Side-chain swaps in an antibody Fv designed against a Brevibacillus WYL domain-containing protein

The site on this WYL domain-containing protein from Brevibacillus poses a problem of mixed chemistry. Its strands and loops display arginines and lysines among tyrosines and aliphatic side chains, so a binder must cover nonpolar surface while finding partners for the charged groups it shields from water.

Target sequence: MRSELERYCQRQQTVELIYLSRSGETTKRAVKIIAVNGDRIKAYCYTRRAYRVFCLANILAVAPRDDQAAGM

Starting Fv: VH: EVQLQQSGPDLVKPGASVKISCKTSGYSFDMESMHWVKQSHGKSLEWIGGIEPYFKILSYNQKFKDKATMTVDKSSSTGYMELRSLTSEDSAVYYCTRGQDEEEESGGIAYWGQGTLVTVSS VL: DIQMTQTTSSLSASLGDRVTITCSASQGIKEYLNWYQQKPDGTVKLLIYYTEPDHSGVPSRFSGSGSGTDYSLTISNLEPEDIATYYCQQSNEYQETFGGGTKLEIK

Predicted complex (target, then binder):
Amino acid sequence: MRSELERYCQRQQTVELIYLSRSGETTKRAVKIIAVNGDRIKAYCYTRRAYRVFCLANILAVAPRDDQAAGM
Amino acid sequence: EVQLQQSGPDLVKPGASVKISCKTSGYSFDMESMHWVKQSHGKSLEWIGGIEPYFKILSYNQKFKDKATMTVDKSSSTGYMELRSLTSEDSAVYYCTRGQDEEEESGGIAYWGQGTLVTVSS
Amino acid sequence: DIQMTQTTSSLSASLGDRVTITCSASQGIKEYLNWYQQKPDGTVKLLIYYTEPDHSGVPSRFSGSGSGTDYSLTISNLEPEDIATYYCQQSNEYQETFGGGTKLEIK
Repeated sequence: MRSELERYCQRQQTVELIYLSRSGETTKRAVKIIAVNGDRIKAYCYTRRAYRVFCLANILAVAPRDDQAAGM
Repeated sequence: EVQLQQSGPDLVKPGASVKISCKTSGYSFDMESMHWVKQSHGKSLEWIGGIEPYFKILSYNQKFKDKATMTVDKSSSTGYMELRSLTSEDSAVYYCTRGQDEEEESGGIAYWGQGTLVTVSS
Repeated sequence: DIQMTQTTSSLSASLGDRVTITCSASQGIKEYLNWYQQKPDGTVKLLIYYTEPDHSGVPSRFSGSGSGTDYSLTISNLEPEDIATYYCQQSNEYQETFGGGTKLEIK
């Protein structure tokens, strides 16, 4: 997972995260990762239209996504 | 120490424009989005928009899309917001802001400029 | 948009009191609720994020609670420096929205 996220970060690739939120719900998040630091990532979240921090352990899946589909 | 230092208060005429600056220090300017917030006279806070300098992403509250233009100058670590076609309804305090470091998806606004009072004379 | 309501716009209390400020959302916000303190000089500070966790540098007398649509900020042992207006904010959905504020005055 970490290595994959680092590659997406380096390529500036928009991805879709399946994320276990703090409320315990599984959510989809379209993001562009700016940094992978320790046990967390910092990403621009198209759903929130803001930067958010995601806990690596709560990222259940990641897949590449078309930038034009990411909330444009 | 993270700091957001805004330009001083402005008294402007109706129909004019104003450009508010927000000079930042204590963090990598490219690593954070800058958001602007309006507070009308003793009223609540409204999100105007945000600008992301790394990916060059702009987001505007639809209410402010025709009123505000946000820009950045990376070399001086400074953000700007221009308000145009000013009316008395634009008289407010305007804040530049930055989100929290390293907190899971909280959306908390941890860093605030001191605010810039804009007064539109009648 | 999610509407945030603080029904108490102004509240007076004595030094040392326990004060509770409430905030309700027009729909569930999954504990994505933040609290801000705005001092009379206009300075704004994040107090509480995600309903409960203390933000760094915030006195322990500030605490948050709530779930679903109903949230609160509690100030135990009120001090003179707590004269301010307190705003809630939801960060569950775009656009993030603020409550109308509760002005706290000390008798």

All structures and outcomes described here were predicted by a model, and none was checked by experiment. The prefixes H: and L: mark the binder's heavy and light chains, and unprefixed residues belong to the target. Numbering is sequential along each chain rather than by an antibody scheme. Each step was made on, and compared with, the working design, meaning the best one up to that point.

Step 1. L:Tyr50→Glu, in CDR-L2, weakened predicted binding. The tyrosine had rested against Arg22 in a target loop, and the variant could not be placed reliably on the target. Although glutamate complements arginine in charge, a broad ring may have suited this contact better. The starting design was retained.

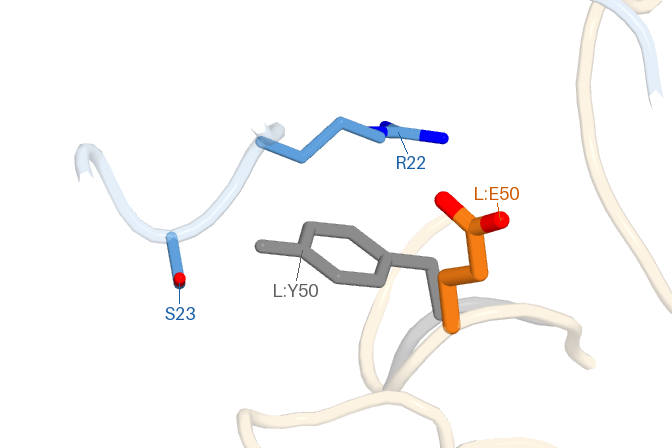
L:Tyr50→Glu near Arg22 and Ser23, with the variant overlaid on the earlier pose (old side chain gray, new one orange, target residues blue). Here and below, any dashes link polar atoms that lie close in one sampled model; some don't hold up in repeat predictions, and the text doesn't count them.

Step 2. With L:Asn92→Gln, in CDR-L3, predicted binding was essentially unchanged. Both residues hydrogen-bonded to Arg48 through their backbone, an interaction that a slightly longer amide side chain need not disturb. The swap was not kept.

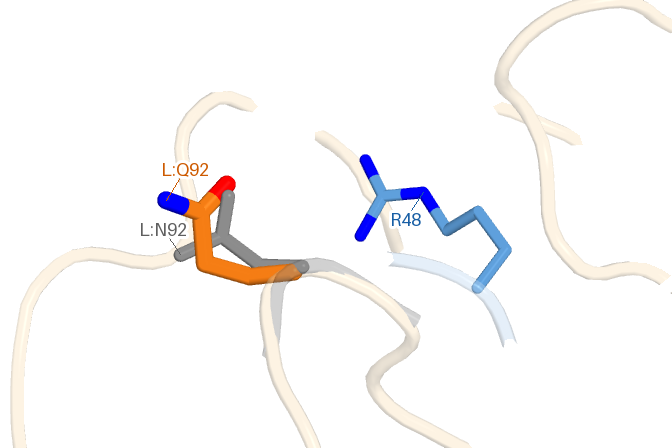
L:Asn92→Gln beside Arg48, with the old binder overlaid on the new pose.

Step 3. H:Glu52→Ala, in CDR-H2, made predicted binding much stronger. The glutamate had lain against Tyr51 and hydrogen-bonded to it, whereas alanine fitted against both Tyr44 and Tyr51. A methyl group probably let these rings approach without the cost of burying a larger, charged side chain, outweighing the lost hydrogen bond. This variant became the working design.

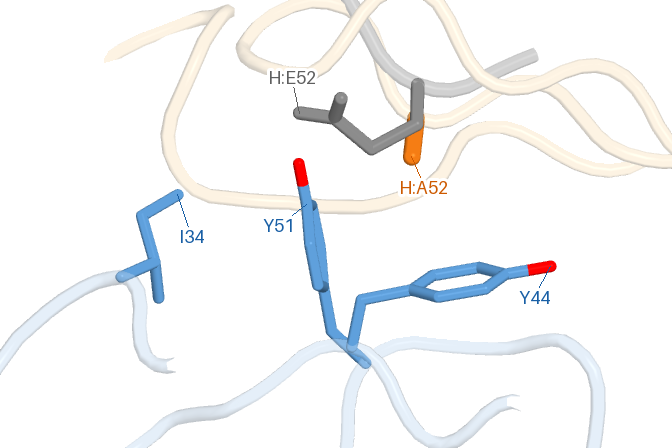
H:Glu52→Ala with Ile34, Tyr44 and Tyr51.

Step 4. H:Glu32→Leu + L:Asn92→Gln left the Fv less likely to bind, by the model. In CDR-H1, the salt bridge from H:Glu32 to Lys42 gave way to glancing leucine contacts with Lys42 and Tyr51, while L:Gln92 preserved the backbone bond to Arg48. Elsewhere, H:Tyr54 and H:Phe55 gained backbone hydrogen bonds to Tyr51, and H:Glu104 lost contact with Cys55. Because the light-chain swap had been neutral earlier, the missing salt bridge was the likelier cause. Neither swap was kept.

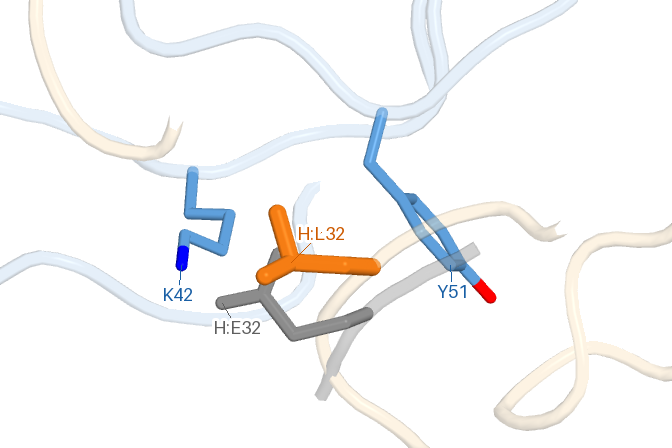
H:Glu32→Leu with Lys42 and Tyr51.

Step 5. After H:Glu32→Asp + H:Ala52→Gln, predicted binding was much weaker. No dependable bound structure emerged to compare with the former Lys42 salt bridge and the alanine's fit against Tyr44 and Tyr51. Aspartate may have been too short for the lysine, and glutamine may have crowded the tyrosines, but their effects could not be separated. Both were discarded.

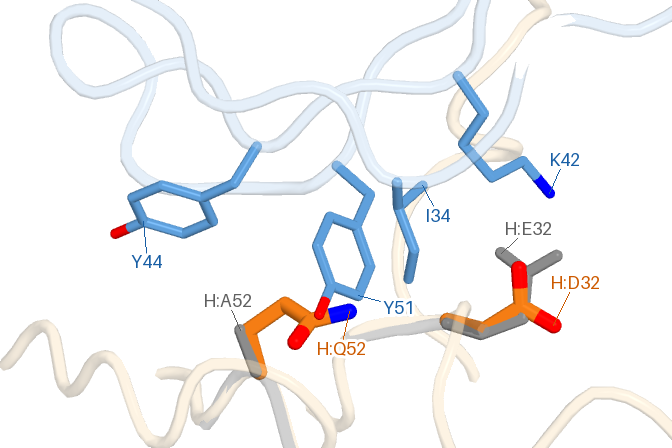
H:Glu32→Asp + H:Ala52→Gln overlaid on the earlier pose, with Ile34, Lys42, Tyr44 and Tyr51.

Step 6. H:Glu32→Leu alone gave weaker predicted binding. Leucine again only grazed Lys42 and Tyr51 in place of the salt bridge, and H:Glu105 lost its main-chain hydrogen bond with Val53. New backbone bonds from H:Ala52, H:Tyr54 and H:Phe55 to Tyr51 did not compensate. This swap was thus enough to explain step 4, suggesting that Lys42 was best met by a carboxylate. Glutamate stayed.

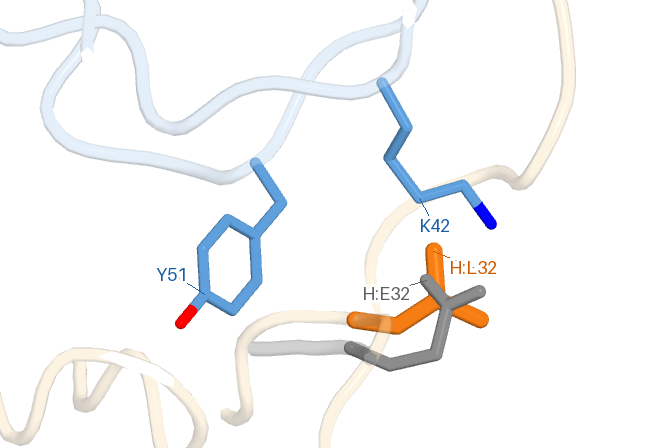
The single swap H:Glu32→Leu beside Lys42 and Tyr51.

Step 7. L:Ser91→Gly, in CDR-L3, left the Fv about as likely to bind, by the model. The backbone hydrogen bond to Arg48 persisted, and L:Tyr94 gained a hydrogen bond to Arg49. The serine hydroxyl appeared to contribute little, and the working design remained as it was.

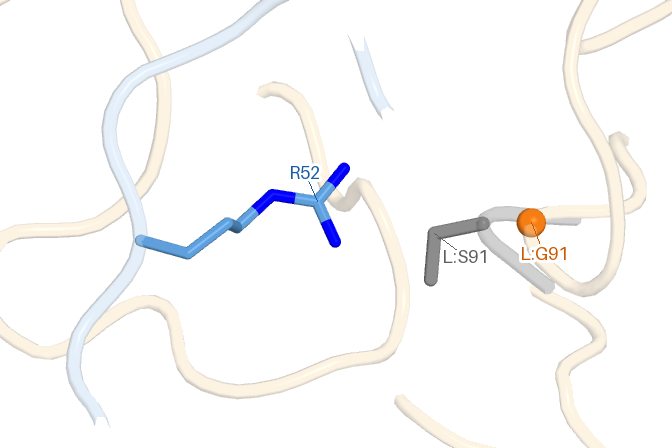
L:Ser91→Gly near Arg52.

Step 8. With L:Lys30→Trp, in CDR-L1, predicted binding was weaker. Tryptophan still lay against Glu25 but could not reproduce the lysine's salt bridge to it. Contacts shifted elsewhere, including a new hydrogen bond from L:Tyr32 to Arg29 and loss of the H:Glu104 contact with Cys55. At this acidic spot in a largely basic site, charge pairing seemed to matter more than bulk, and lysine was retained.

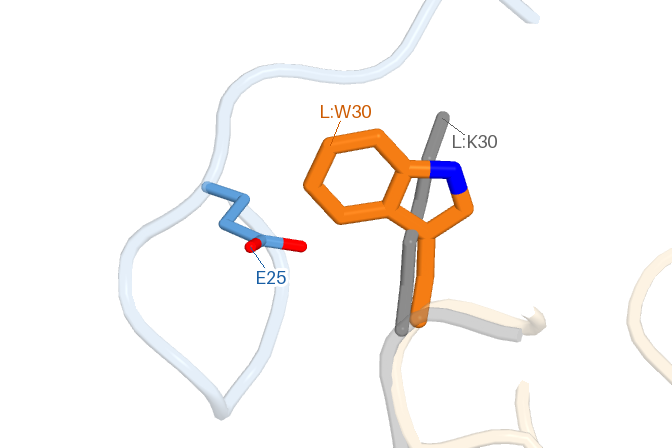
L:Lys30→Trp beside Glu25, with the old binder overlaid on the new pose.

Step 9. H:Phe55→Trp + H:Glu104→His made the Fv less likely to bind, by the model. Phenylalanine had covered Gln12, Lys32, Ile33, Ile34, Tyr44 and Tyr51, and the larger tryptophan lost Gln12 and Tyr51. In CDR-H3, histidine kept contact with Arg22 but gave up the hydrogen bond to Tyr19, the backbone bond to Arg22 and the contact with Cys55. Gains elsewhere included a salt bridge from H:Glu103 to Arg40. Either swap could have been responsible, and neither was carried forward.

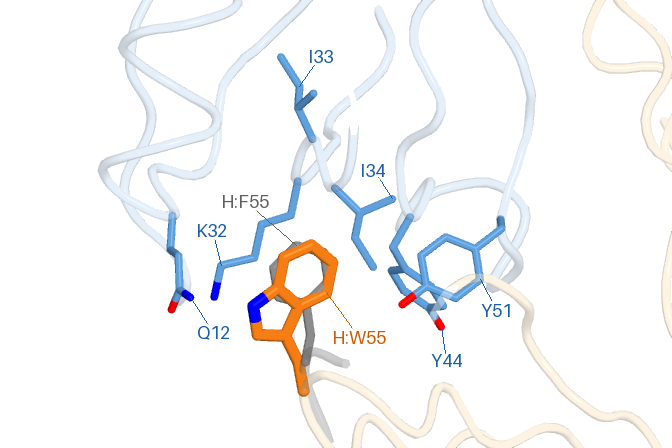
H:Phe55→Trp among Gln12, Lys32, Ile33, Ile34, Tyr44 and Tyr51.

Step 10. H:Phe55→Val led to weaker predicted binding. Of the broad patch covered by phenylalanine, valine reached only Tyr44, although L:Tyr94 gained its hydrogen bond to Arg49. The short, branched side chain probably left too much nonpolar surface uncovered, and phenylalanine stayed.

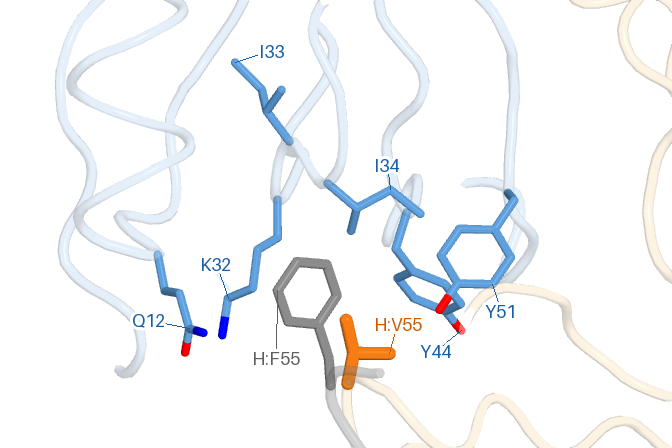
H:Phe55→Val among Gln12, Lys32, Ile33, Ile34, Tyr44 and Tyr51.

Step 11. Following H:Ala52→Leu, predicted binding was weaker. Leucine contacted Tyr44 and Tyr51 as alanine had, but H:Ile57 lost Tyr46, and H:Glu104 exchanged its Tyr19 and Cys55 contacts for new ones with Ser21, Arg22 and Val53. The extra bulk may have displaced the surrounding loops. Since alanine outperformed both glutamate and leucine, small size seemed to matter beyond removal of charge. Alanine was retained.

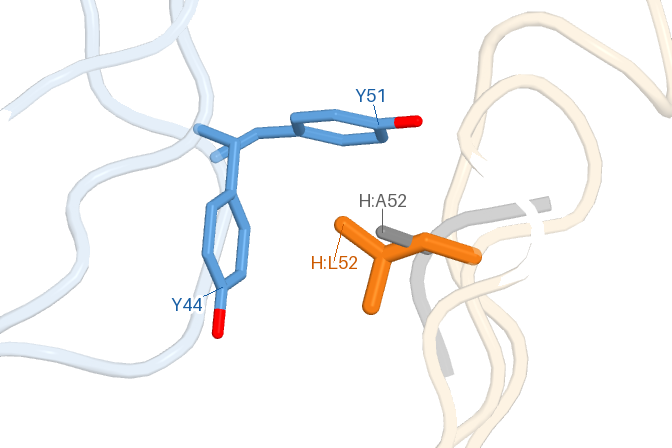
H:Ala52→Leu with Tyr44 and Tyr51.

Step 12. H:Glu32→Ile + H:Tyr54→Val left the Fv much less likely to bind, by the model. The swaps removed the acid paired with Lys42 and the ring lying on Ile34, and the variant's placement was uncertain. Loss of the acid was consistent with step 6, but the tyrosine's share was not isolated. The pair was dropped.

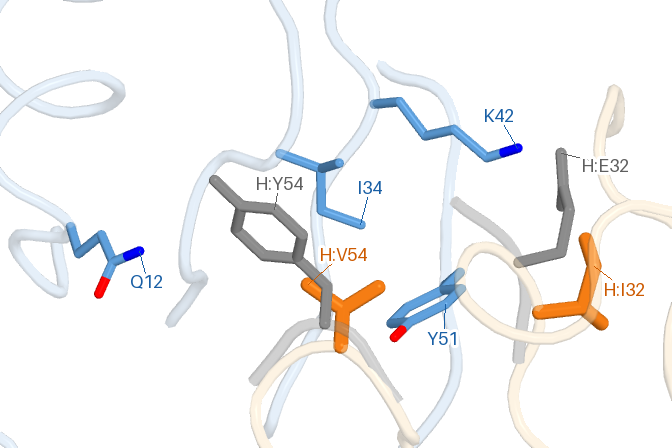
H:Glu32→Ile + H:Tyr54→Val with Gln12, Ile34, Lys42 and Tyr51.

Step 13. With H:Glu104→Pro, predicted binding was stronger. Glutamate had hydrogen-bonded to Tyr19 and engaged Arg22 and Cys55, whereas proline only brushed Tyr19 and Val53. L:Tyr50 also lost a hydrogen bond to the Ser23 backbone, so the contacts did not explain the gain. Proline may have steadied CDR-H3 in a suitable shape or eased repulsion within its run of acidic residues. The swap entered the working design.

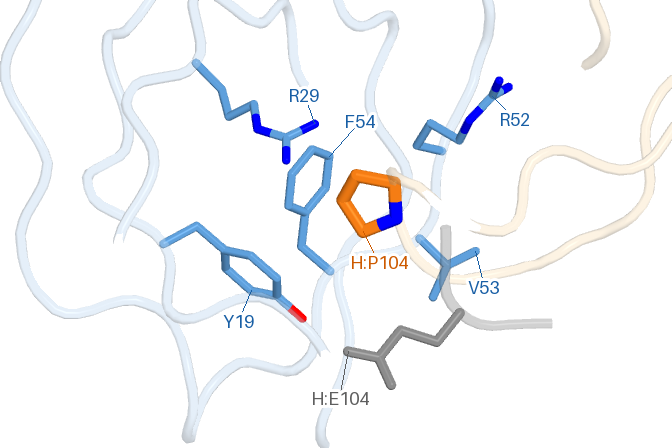
H:Glu104→Pro with Tyr19, Arg29, Arg52, Val53 and Phe54, the old binder overlaid on the new pose.

Step 14. L:Ser91→Val + L:Asn92→Tyr strengthened predicted binding. L:Ser91 had by now only marginal contact with Arg48, and valine made a backbone hydrogen bond to it. L:Tyr92 preserved the neighboring backbone bond to Arg48 and added a hydrogen bond to Glu25. The tyrosine's reach and the valine's restriction of the backbone could each have helped, but neither swap was tried alone. Both were carried forward.

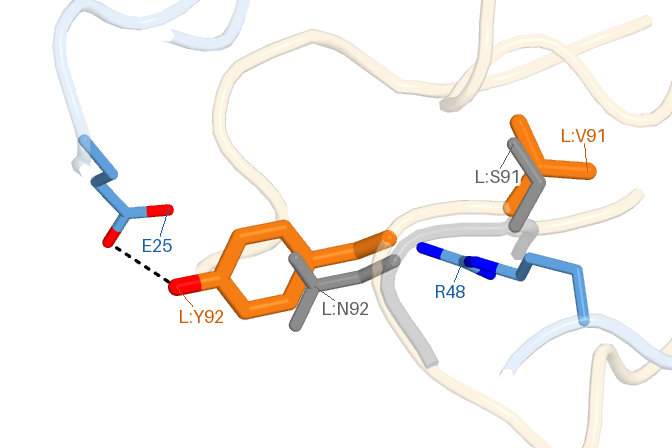
L:Ser91→Val + L:Asn92→Tyr with Glu25 and Arg48.

Step 15. H:Leu58→Thr, in CDR-H2, made no appreciable difference to predicted binding. Neither side chain touched the target consistently, which probably explained the tolerance, although L:Tyr32 gained a hydrogen bond to the Ser23 backbone. The swap was not kept.

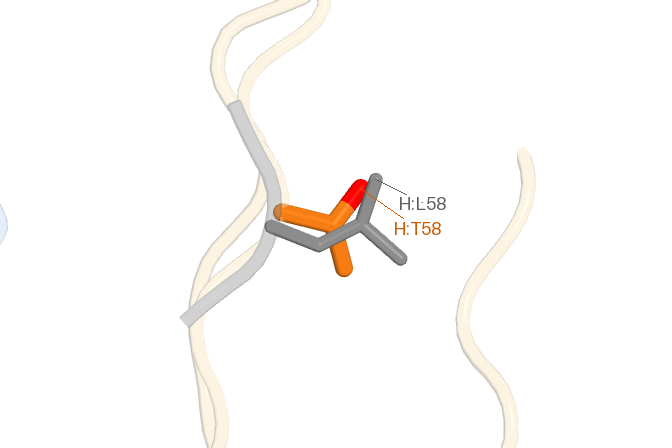
H:Leu58→Thr, with no target residue near enough to be drawn.

The best design overall came from step 14 and carried H:Glu52→Ala + H:Glu104→Pro + L:Ser91→Val + L:Asn92→Tyr. Its predicted binding was much stronger than that of the starting Fv, and its interface was modelled with confidence.

Final Fv: VH: EVQLQQSGPDLVKPGASVKISCKTSGYSFDMESMHWVKQSHGKSLEWIGGIAPYFKILSYNQKFKDKATMTVDKSSSTGYMELRSLTSEDSAVYYCTRGQDEEPESGGIAYWGQGTLVTVSS VL: DIQMTQTTSSLSASLGDRVTITCSASQGIKEYLNWYQQKPDGTVKLLIYYTEPDHSGVPSRFSGSGSGTDYSLTISNLEPEDIATYYCQQVYEYQETFGGGTKLEIK

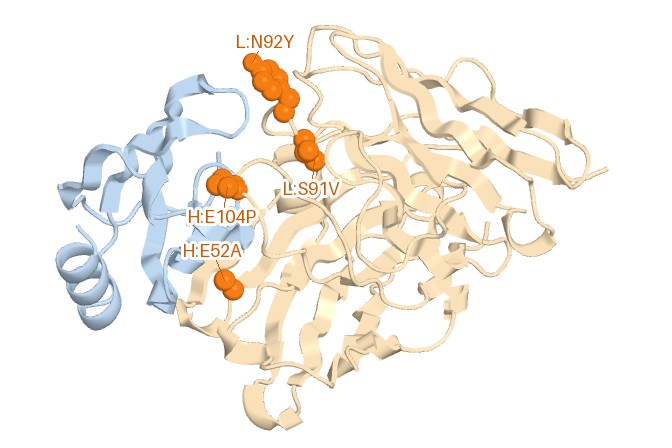
The final complex, with the target pale blue, the binder pale orange and side chains that differ from the start as orange spheres.

On the nonpolar patch around Ile34, Tyr44 and Tyr51, the predictions favored a very small side chain, H:Ala52, alongside the broadly contacting ring of H:Phe55, with H:Tyr54 and H:Ile57 extending the coverage. In CDR-H3 they favored H:Pro104, which in the final model lay against Tyr19 and Phe54 and bonded to Arg52 through its backbone. In CDR-L3 they favored L:Val91 and L:Tyr92 as a pair, holding Arg48 through the backbone and reaching Glu25 with the tyrosine.

Around these contacts, the predictions favored matched charges, particularly H:Glu32 with Lys42 and L:Lys30 with Glu25. The final model also paired H:Asp101 with Lys42, H:Glu105 with Arg29 and L:Glu96 with Arg48, though these positions were never varied. The changes to avoid, by the model, were enlarging H:Ala52, shrinking H:Phe55, replacing H:Glu32 or L:Lys30 with a hydrophobic residue, and trading the L:Tyr50 ring for an acid, even beside an arginine.